Editing a nanobody against a DUF5050 domain protein, one variant at a time

The target in this talk was a DUF5050 domain-containing protein from a Dehalococcoidia bacterium, and the binder was a nanobody of 119 residues. Structures and outcomes alike were computed, not measured: a structure prediction model judged how each sequence change affected the interface. Whether any of these designs really binds is unknown.

Target sequence: MNADGTGVVNLTNHPETDFFPSWSADSKKLAFVSQRDGNREIYVMNADGSKQTRLTNNDSSDEWPAWSSDGQHIAFTSRRDGNEEIYMMSPDGSNQTNLTNHPADDSYADWSPKSEGGNS

Starting nanobody: QVKLQESGGGLVQPGGSLRLSCASSVPVSSALITGWYRQAPGKQRELVAGILDSGHPLYADSVKGRFTISRDDAKNTVFLQMNSLTTEDTAVYYCNAIYSLPGSLPSYWGQGTQVTVSS

Computed backbone of the complex, before any changes:
């Protein structure tokens, strides 16, 4: 897999629209950028190219996906809030969170799931 | 509590280079992502670069090819090598670290270091 995205073409068959690949640490999943649906969004697929699934859906560009080491998060850059910022999401596309403006919450123990779940 | 300390800022001429350091009071490899952000007067804070716990870097488009983020786990430090600087890079640069704990993503910021690019 090349940093310029040339290796992803062999798996997705969308050469002019797919780039910026990032493999999960276990090598079972590949996150990548595609503009097959009009604008740059993050997709994921299996290592063999199957189950290509769109993870992000907005009017701005989402780019440069990268997996956390345990495979539980995908970081990416997004302009959805006007400025280019780092977002984080679950591998299925849920819980997309702007990390640039994410508040420090080590003082917010009461929103922890074990404390009744009122805000969780 | 995580403490982050930036250093390496200063005055530099256009075309010059600087290397910023972000020293962490805890292992930098334990952060889900450590990043550099910057804020120029009258502008919103913006991404410069980030590095995941996996070592994978992320860059804003405006700095790709000129800036390099890296991590030295033995020194508990994240670096930003800034080359080919222009006046548009003048800002206060902040280090940020995000951790993944059960049910939360605690976030920590350094105090910032000034970078001024001026002839």
């Amino acid at each position: 897999m090349n940093a310029d995205g040339t290796g992803v073409v062999n798996l997705t068959n969308h050469p002019e629209t797919d780039f910026f690949p990032s493999w999960s640490a276990d090598s079972k999943k590949l996150a990548f950028v595609s503009q097959r649906d009009g604008n740059r969004e993050i997709y994921v697929m299996n290592a063999d190219g199957s189950k290509q699934t769109r993870l992000t859906n907005n009017d701005s560009s989402d780019e440069w996906p990268a997996w956390s080491s345990d495979g539980q998060h995908i970081a990416f850059t997004s302009r959805r809030d006007g400025n280019e910022e780092i977002y984080m999401m679950s591998p299925d596309g849920s819980n997309q969170t702007n990390l640039t403006n994410h508040p420090a919450d080590d003082s917010y123990a009461d929103w922890s799931p074990k404390s009744e779940g009122g805000n969780s | 509590q995580v403490k982050l300390q930036e250093s390496g800022g200063g005055l530099v001429q256009p075309g010059g280079s600087l290397r910023l350091s972000c020293a962490s009071s805890v292992p930098v490899s334990s952060a889900l992502i450590t990043g550099w952000y910057r804020q120029a007067p009258g502008k919103q804070r913006e991404l410069v670069a980030g590095i995941l716990d996996s070592g994978h870097p992320l860059y804003a488009d405006s700095v790709k090819g000129r800036f390099t983020i890296s991590r030295d786990d033995a020194k508990n430090t994240v670096f930003l090598q800034m080359n080919s600087l222009t006046t548009e890079d003048t800002a206060v640069y902040y280090c940020n670290a995000i951790y993944s704990l059960p049910g939360s993503l605690p976030s920590y910021w350094g105090q910032g270091t000034q970078v001024t690019v001026s002839s």

Both chains are numbered sequentially from their first residue, so the nanobody numbers follow no antibody scheme.

In the starting model, the nanobody lay across target strand residues such as A75, I86 and M88 and the loops beside them. From CDR1, L32 sat against the target's H73 and M88, and I33 against I86. CDR2 covered the stretch from W64 to S69: L52 and H56 met A66, D53 and S54 met the serine end, and L58 nestled among W64, A75 and I86. CDR3 contributed mainly I98, against L99. The framework helped too, with Y37 on T100, L47 on E85 and I86, and D61 in a salt bridge with R79, though D61 also sat near the like-charged E63 and E84.

Each variant was built on the best design so far, which I'll call the current lead. You may like to guess each outcome before I give it.

The first variant was L58W/L101R. In CDR2, L58 touched the target's W64, A75 and I86; in CDR3, L101 had no steady target contact. The calculation called it even with the starting design, which remained the current lead. W58 hydrogen-bonded to the backbone of W64 and covered W64, A66, A75 and T77, while R101 still met nothing. Nearby, S54 lost its contact with S69 and its hydrogen bond to the backbone of W67, which may have offset the tryptophan's gains.

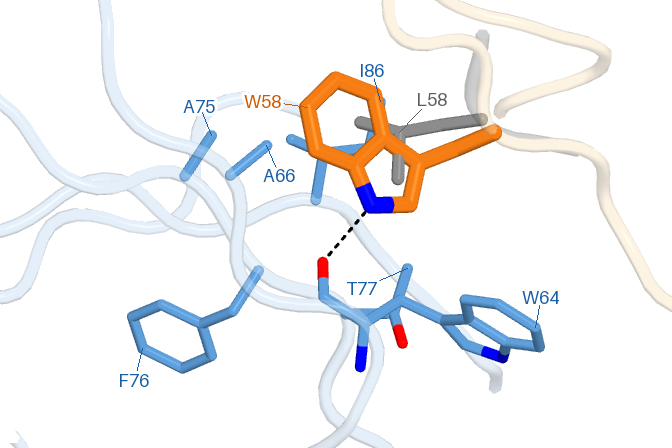
L58W with the old side chain in gray, the new one in orange and target residues W64, A66, A75, F76, T77 and I86 in blue, the old binder laid onto the new pose. These views use one predicted model apiece and draw its polar contacts as dashes; the description keeps to bonds found in a majority of the models.

L32S/S104Y came next. L32, in CDR1, rested on the target's H73 and M88, while S104, in CDR3, had no steady partner. This variant was strongly disfavored by the calculation, and the model gave no trustworthy placement for either new side chain. Serine is small and polar, so it probably could not replace leucine's greasy surface beside M88.

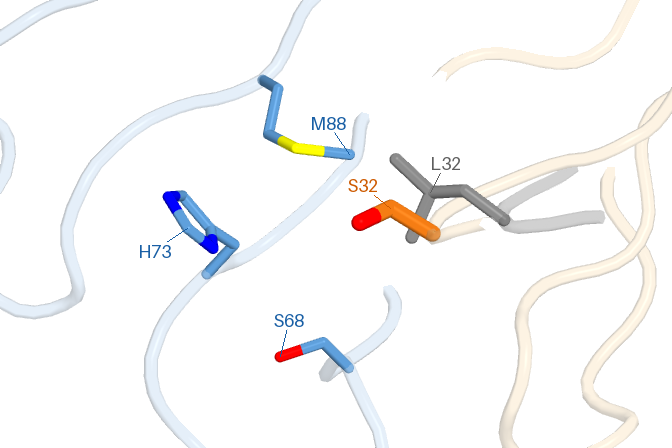
L32S, with target residues S68, H73 and M88.

L32V/S54Y returned to the same CDR1 leucine, against H73 and M88, and paired it with S54 in CDR2, which touched S69 and hydrogen-bonded to the backbone of W67. Computed binding went down, and neither replacement could be placed reliably. Valine is still greasy but shorter than leucine, and tyrosine is far bulkier than serine, so a poor fit in size is a plausible reason.

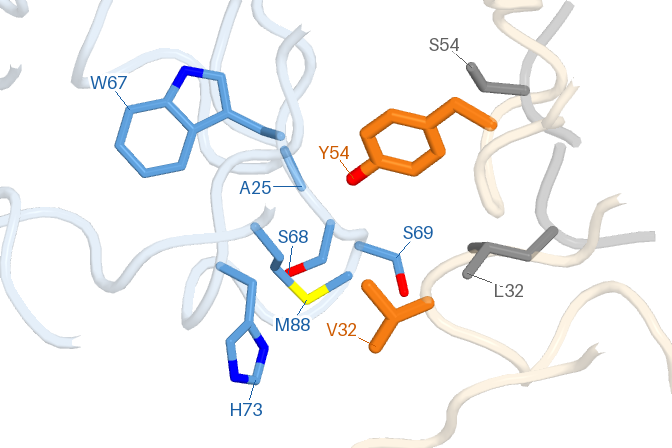
L32V and S54Y, with target residues A25, W67, S68, S69, H73 and M88.

D53S/G103M changed a busy CDR2 position. D53 lay against the target's S68 and S69, and its side chain hydrogen-bonded to S69 and to that residue's backbone. G103, in CDR3, had no steady contact. The variant was predicted to bind more weakly, with both new residues left in uncertain positions. Serine is shorter and uncharged, so it may have been a weaker partner for this polar patch.

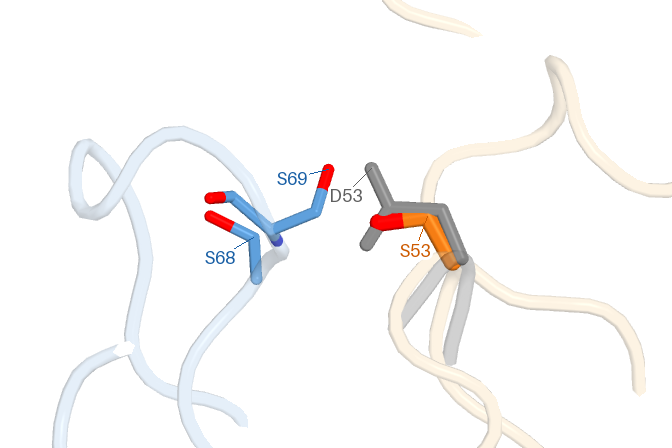
D53S laid onto the earlier design's pose, with target residues S68 and S69.

In H56N/G103P, the CDR2 residue H56 had been touching A66 of the target, and G103 again had no steady contact. Computed binding held level, and the current lead stayed in place. N56 kept A66 and added a side-chain hydrogen bond to the backbone of W67. The pose shifted as well, bringing L58 against T77. A small polar side chain seems to have been tolerated here, but the added contacts came with no predicted benefit.

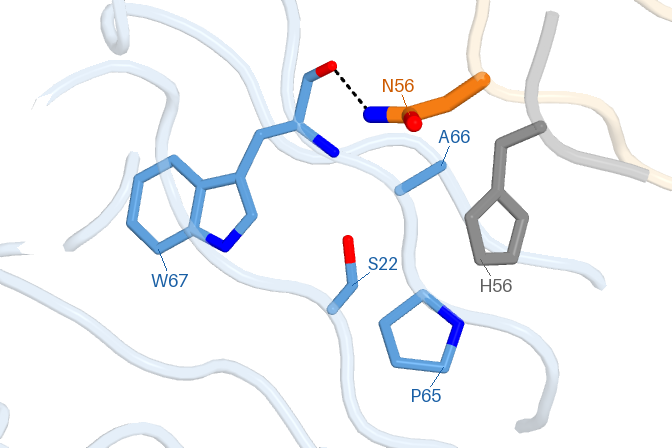
H56N, with target residues S22, P65, A66 and W67.

L58T/L105I came back to the leucine that met W64, A75 and I86, and added L105 in CDR3, which only grazed H102. The calculation disfavored the pair, and the model was unsure where either new side chain went. Threonine is smaller and more polar than leucine, which would suit this greasy, aromatic spot less well.

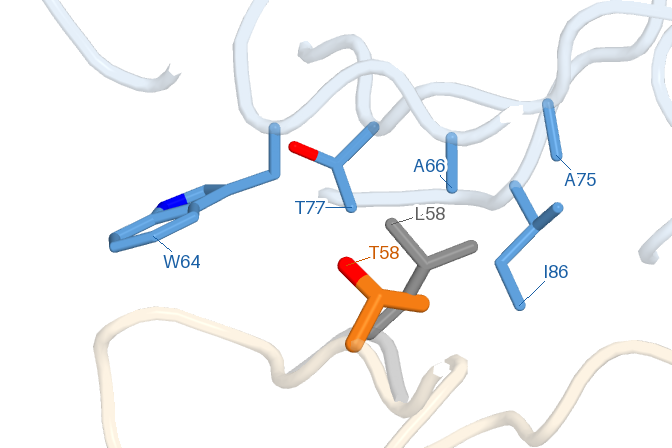
L58T laid onto the earlier design's pose, with target residues W64, A66, A75, T77 and I86.

L52V/D53E changed two neighbors in CDR2. L52 covered the target's A66 and A75, and D53 held S68 and S69 by contact and hydrogen bonds. This pair was predicted to bind more weakly, with no dependable placement for V52 or E53. Glutamate keeps the negative charge but is longer than aspartate, so size may matter at position 53 as well as charge.

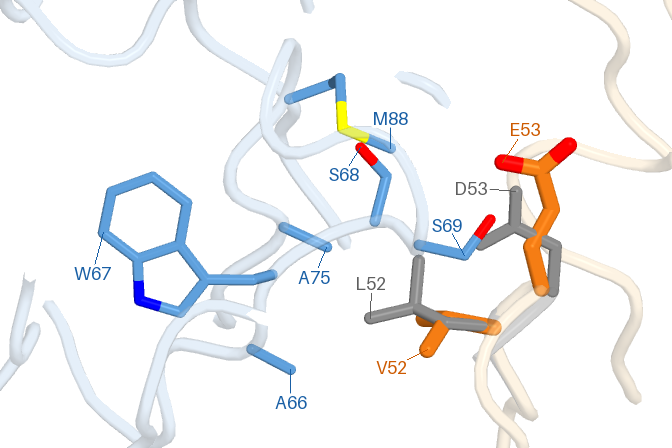
L52V and D53E laid onto the earlier design's pose, with target residues A66, W67, S68, S69, A75 and M88.

S54T/P102R was another pair. S54 touched S69 and hydrogen-bonded to the backbone of W67; P102, in CDR3, had no steady target contact. Computed binding went up, so both edits were carried forward in a new current lead. T54 gave up the hydrogen bond but now lay against both S68 and S69, while R102 still met nothing on the target. Threonine's extra methyl group may have helped it cover the two serines, although the pair leaves the credit unassigned.

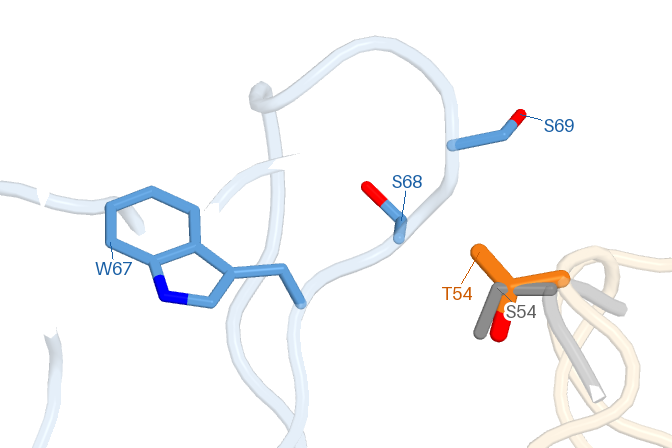
S54T, with target residues W67, S68 and S69.

L58W then appeared by itself. In the current lead, L58 touched only W64 of the target. The variant was favored by the calculation, and W58 was carried forward. The new tryptophan hydrogen-bonded to the backbone of W64 and spread over W64, A66, A75, T77 and I86. Around it, L52 gained S68 but lost A75, L105 gained H73, and K64 let go of W64. A broad aromatic surface probably suited this patch. The earlier, level result had L101R alongside and a different background, so the comparison cannot say which of these held it back.

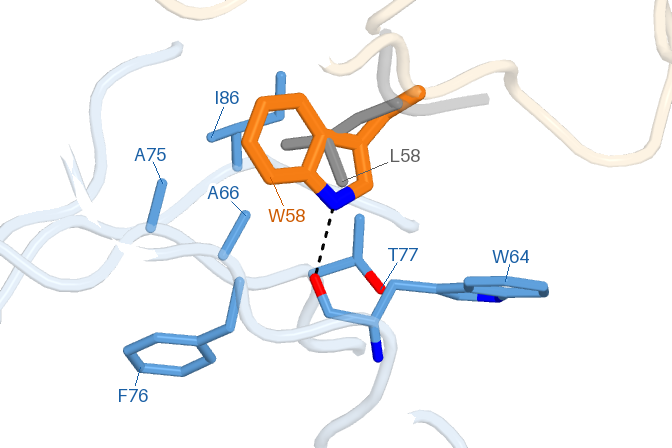
L58W, with target residues W64, A66, A75, F76, T77 and I86.

L32Q/D53E changed CDR1 and CDR2 together. L32 still lay on H73 and M88, and D53 still held S68 and S69. Computed binding went down sharply, and neither new residue had a position worth trusting. Glutamine is about as long as leucine but polar, which points to lost greasy contact as a likely part of the problem.

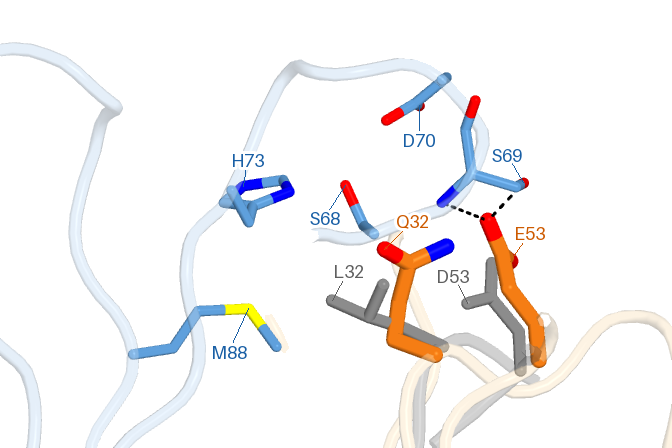
L32Q and D53E, with target residues S68, S69, D70, H73 and M88.

L32Y/S100D put an aromatic residue on H73 and M88, and a charge at S100, a CDR3 residue that only grazed H73. The variant was predicted to bind more weakly. Even so, Y32 kept H73 and M88, reached S68 and D70, and hydrogen-bonded to D70; D100 had no steady contact. The pose moved, costing D53 its contact with S68, D61 its backbone hydrogen bond to E84, and L105 its contact with H73. Those losses may have outweighed what the larger tyrosine gained.

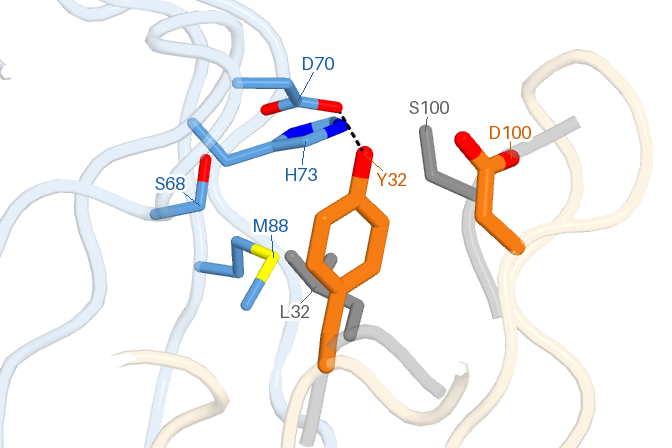
L32Y and S100D, with target residues S68, D70, H73 and M88.

Y108D was a single edit in CDR3, at a residue with no steady target contact before or after. It was strongly disfavored by the calculation. The pose shifted: L101 picked up H73 and M88, but L52 lost S68, D61 lost its backbone hydrogen bond to E84, and L105 lost H73. Replacing a large aromatic side chain with a small charged one may have upset the nanobody's own loop, an indirect effect.

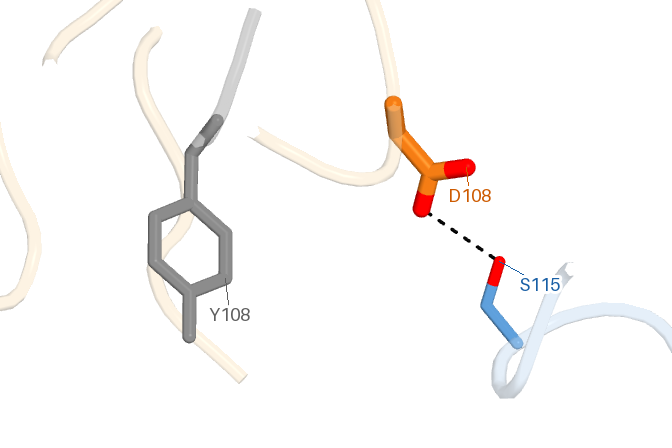
Y108D, the old binder laid onto the new pose, with target residue S115.

P57T/Y59I changed two CDR2 positions at the margin of the interface. P57 had no steady target contact, and Y59 only brushed E84. Computed binding went up, and both edits joined the current lead. Yet T57 still touched nothing, I59 merely brushed E84, and L52 lost S68. The contacts don't explain this gain, and the pair doesn't show which edit mattered.

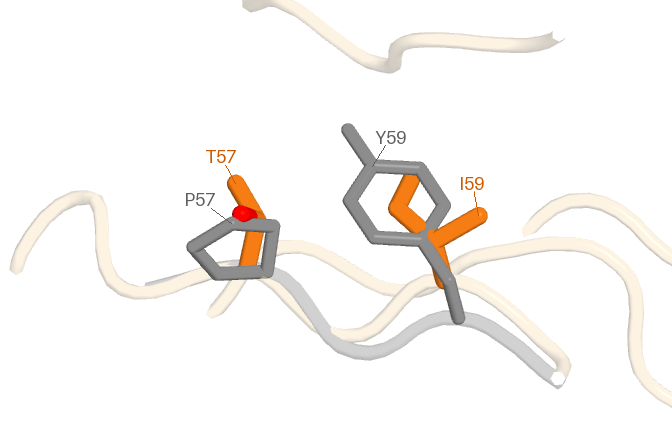
P57T and Y59I, with no target residue close enough to be drawn.

D53N/I98L paired the CDR2 aspartate, on S68 and S69, with I98 in CDR3, which touched L99. The calculation put this variant far below the current lead. N53 kept only a hydrogen bond to S69, while L98 held L99 and added M88. In the shifted pose, L47 lost E85, and W58 lost both A66 and its hydrogen bond to the backbone of W64. Asparagine is nearly aspartate's size but uncharged, so the missing charge may have contributed.

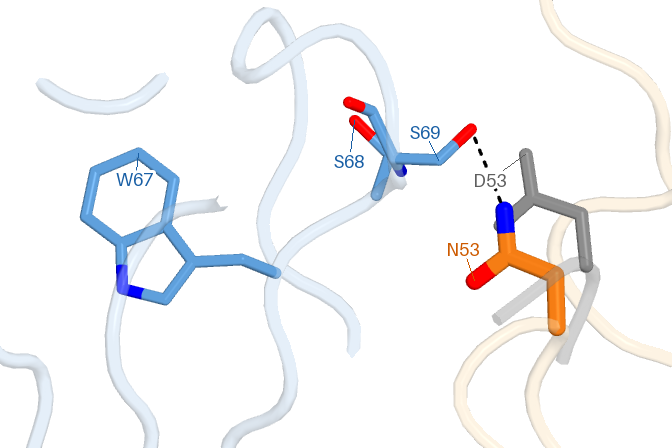
D53N, with target residues W67, S68 and S69.

D53H/T54S changed adjacent residues, both in contact with S68 and S69, with D53 also hydrogen-bonded there. The predicted loss was large, and the model offered no reliable position for H53 or S54. Histidine is bulkier than aspartate and lacks its negative charge, a likely mismatch at this site.

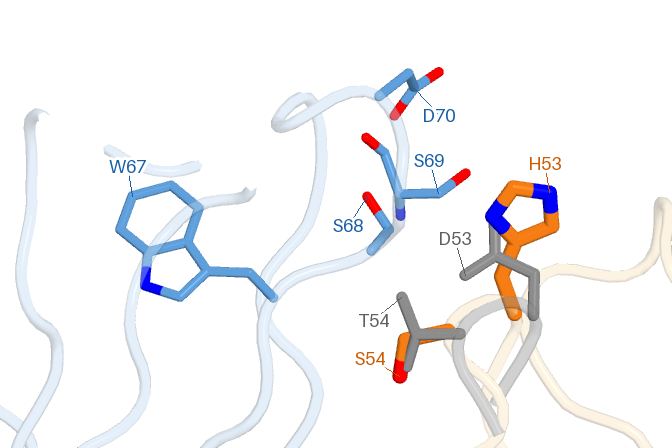
D53H and T54S laid onto the earlier design's pose, with target residues W67, S68, S69 and D70.

In L32R/L52F, L32 had been on H73 and M88, and L52 on A66. Computed binding fell heavily, even though both newcomers found partners. R32 formed a salt bridge with D70, hydrogen-bonded to H73 and touched S68 and M88; F52 covered A66, W67, S68 and A75. With the pose shifted, L105 gained L99, while I33 lost L99 and T54 lost S68. The small losses hardly account for so large a drop, so the contacts leave it unexplained.

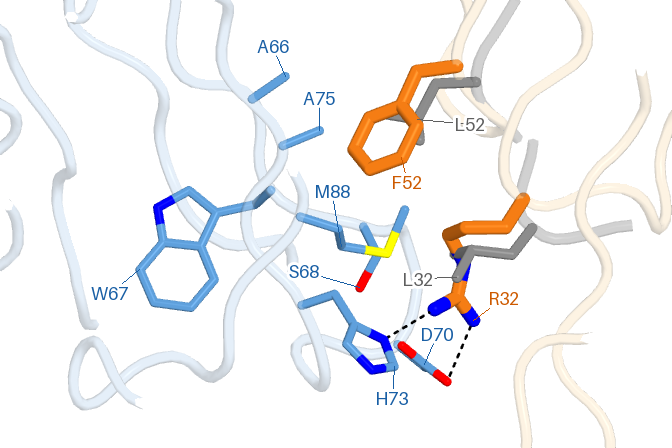
L32R and L52F, with target residues A66, W67, S68, D70, H73, A75 and M88.

I33W/W58D changed two well-buried contacts. I33, in CDR1, touched the target's I86, M88 and L99, and W58 had its broad contact from W64 to I86. The pair was predicted to bind far more weakly, and neither side chain could be placed with confidence. A small, negatively charged aspartate is a poor match for a greasy, aromatic patch, which may explain part of the fall.

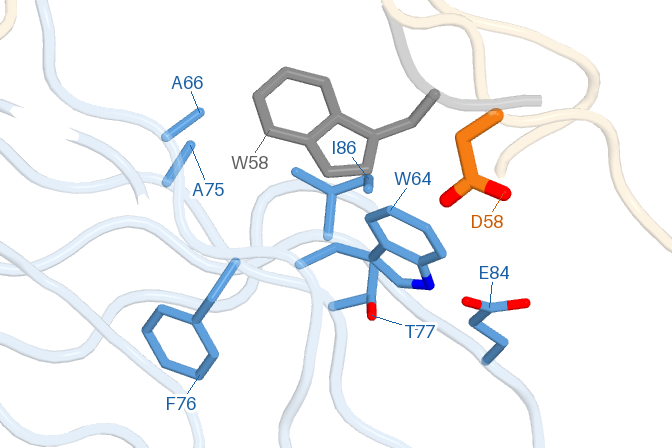
W58D, with target residues W64, A66, A75, F76, T77, E84 and I86.

S100L/L105N changed CDR3. S100 only grazed H73, whereas L105 now touched H73 and M88. Computed binding went down. L100 settled on H73, and N105 kept M88, met H102 and made a backbone hydrogen bond to it. But the pose shifted, and I33 lost both I86 and M88. Losing that greasy contact may have cost more than the new contacts returned.

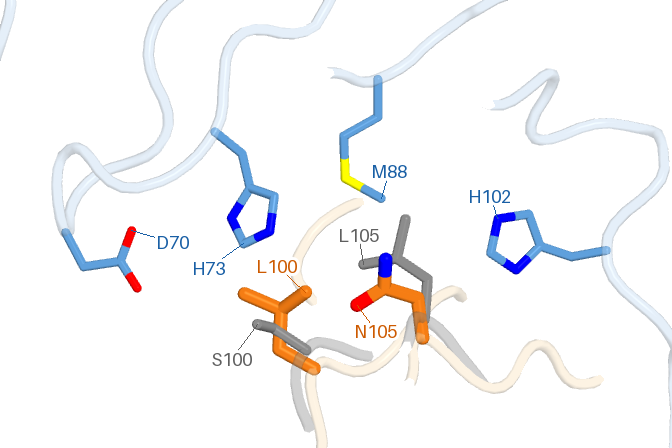
S100L and L105N, the old binder laid onto the new pose, with target residues D70, H73, M88 and H102.

That left the lead from P57T/Y59I as the overall best. It carried S54T, P57T, L58W, Y59I and P102R, and its computed binding was far above that of the starting design, though the model was only moderately confident in the interface.

Best design: QVKLQESGGGLVQPGGSLRLSCASSVPVSSALITGWYRQAPGKQRELVAGILDTGHTWIADSVKGRFTISRDDAKNTVFLQMNSLTTEDTAVYYCNAIYSLRGSLPSYWGQGTQVTVSS

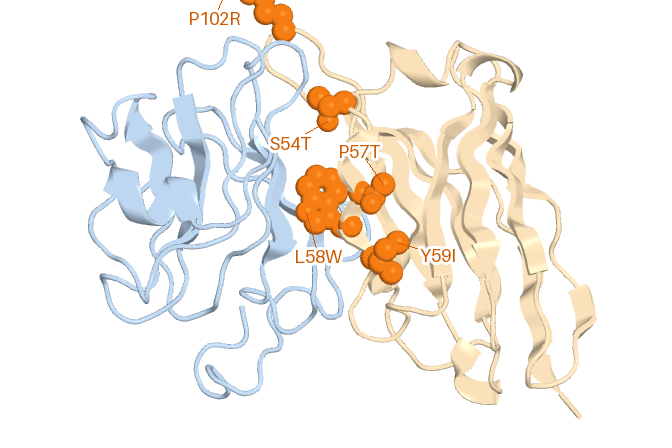
The whole final complex, target pale blue and binder pale orange, with the side chains that differ from the start shown as orange spheres.

So what does this target want from a binder? At position 58, the predictions favor a broad aromatic side chain over W64, A66, A75, T77 and I86. Tryptophan gained when tested alone, though it only drew level beside L101R; threonine and aspartate fell, each with a partner edit.

At position 53, they favor aspartate facing S68 and S69. Serine, asparagine, histidine and glutamate all came in lower, which hints that both charge and length count, but every one of them arrived in a pair. Beside it, threonine at 54 was part of a gain, while tyrosine and a return to serine were parts of losses.

At position 32, the predictions favor leucine against H73 and M88. Serine, valine, glutamine, tyrosine and arginine all accompanied losses, again always with another edit. Tyrosine and arginine even added contacts, so more contacts did not mean better predicted binding.

Greasy side chains at 33, 52 and 105 also look worth keeping, with less certainty, since their replacements were tested only in pairs. Position 56 seems more forgiving. L47, on E85 and I86, and D61, paired with R79, belong to the modelled interface but were never varied.

Finally, the predictions favor leaving Y108 alone: it touches no target residue, yet changing it to aspartate by itself brought a large predicted loss. The gain with P57T/Y59I also came without new contacts. What to avoid, then, is small polar or charged residues in the greasy patches, bulk or lost charge at 53, and the assumption that a residue away from the target is free to change.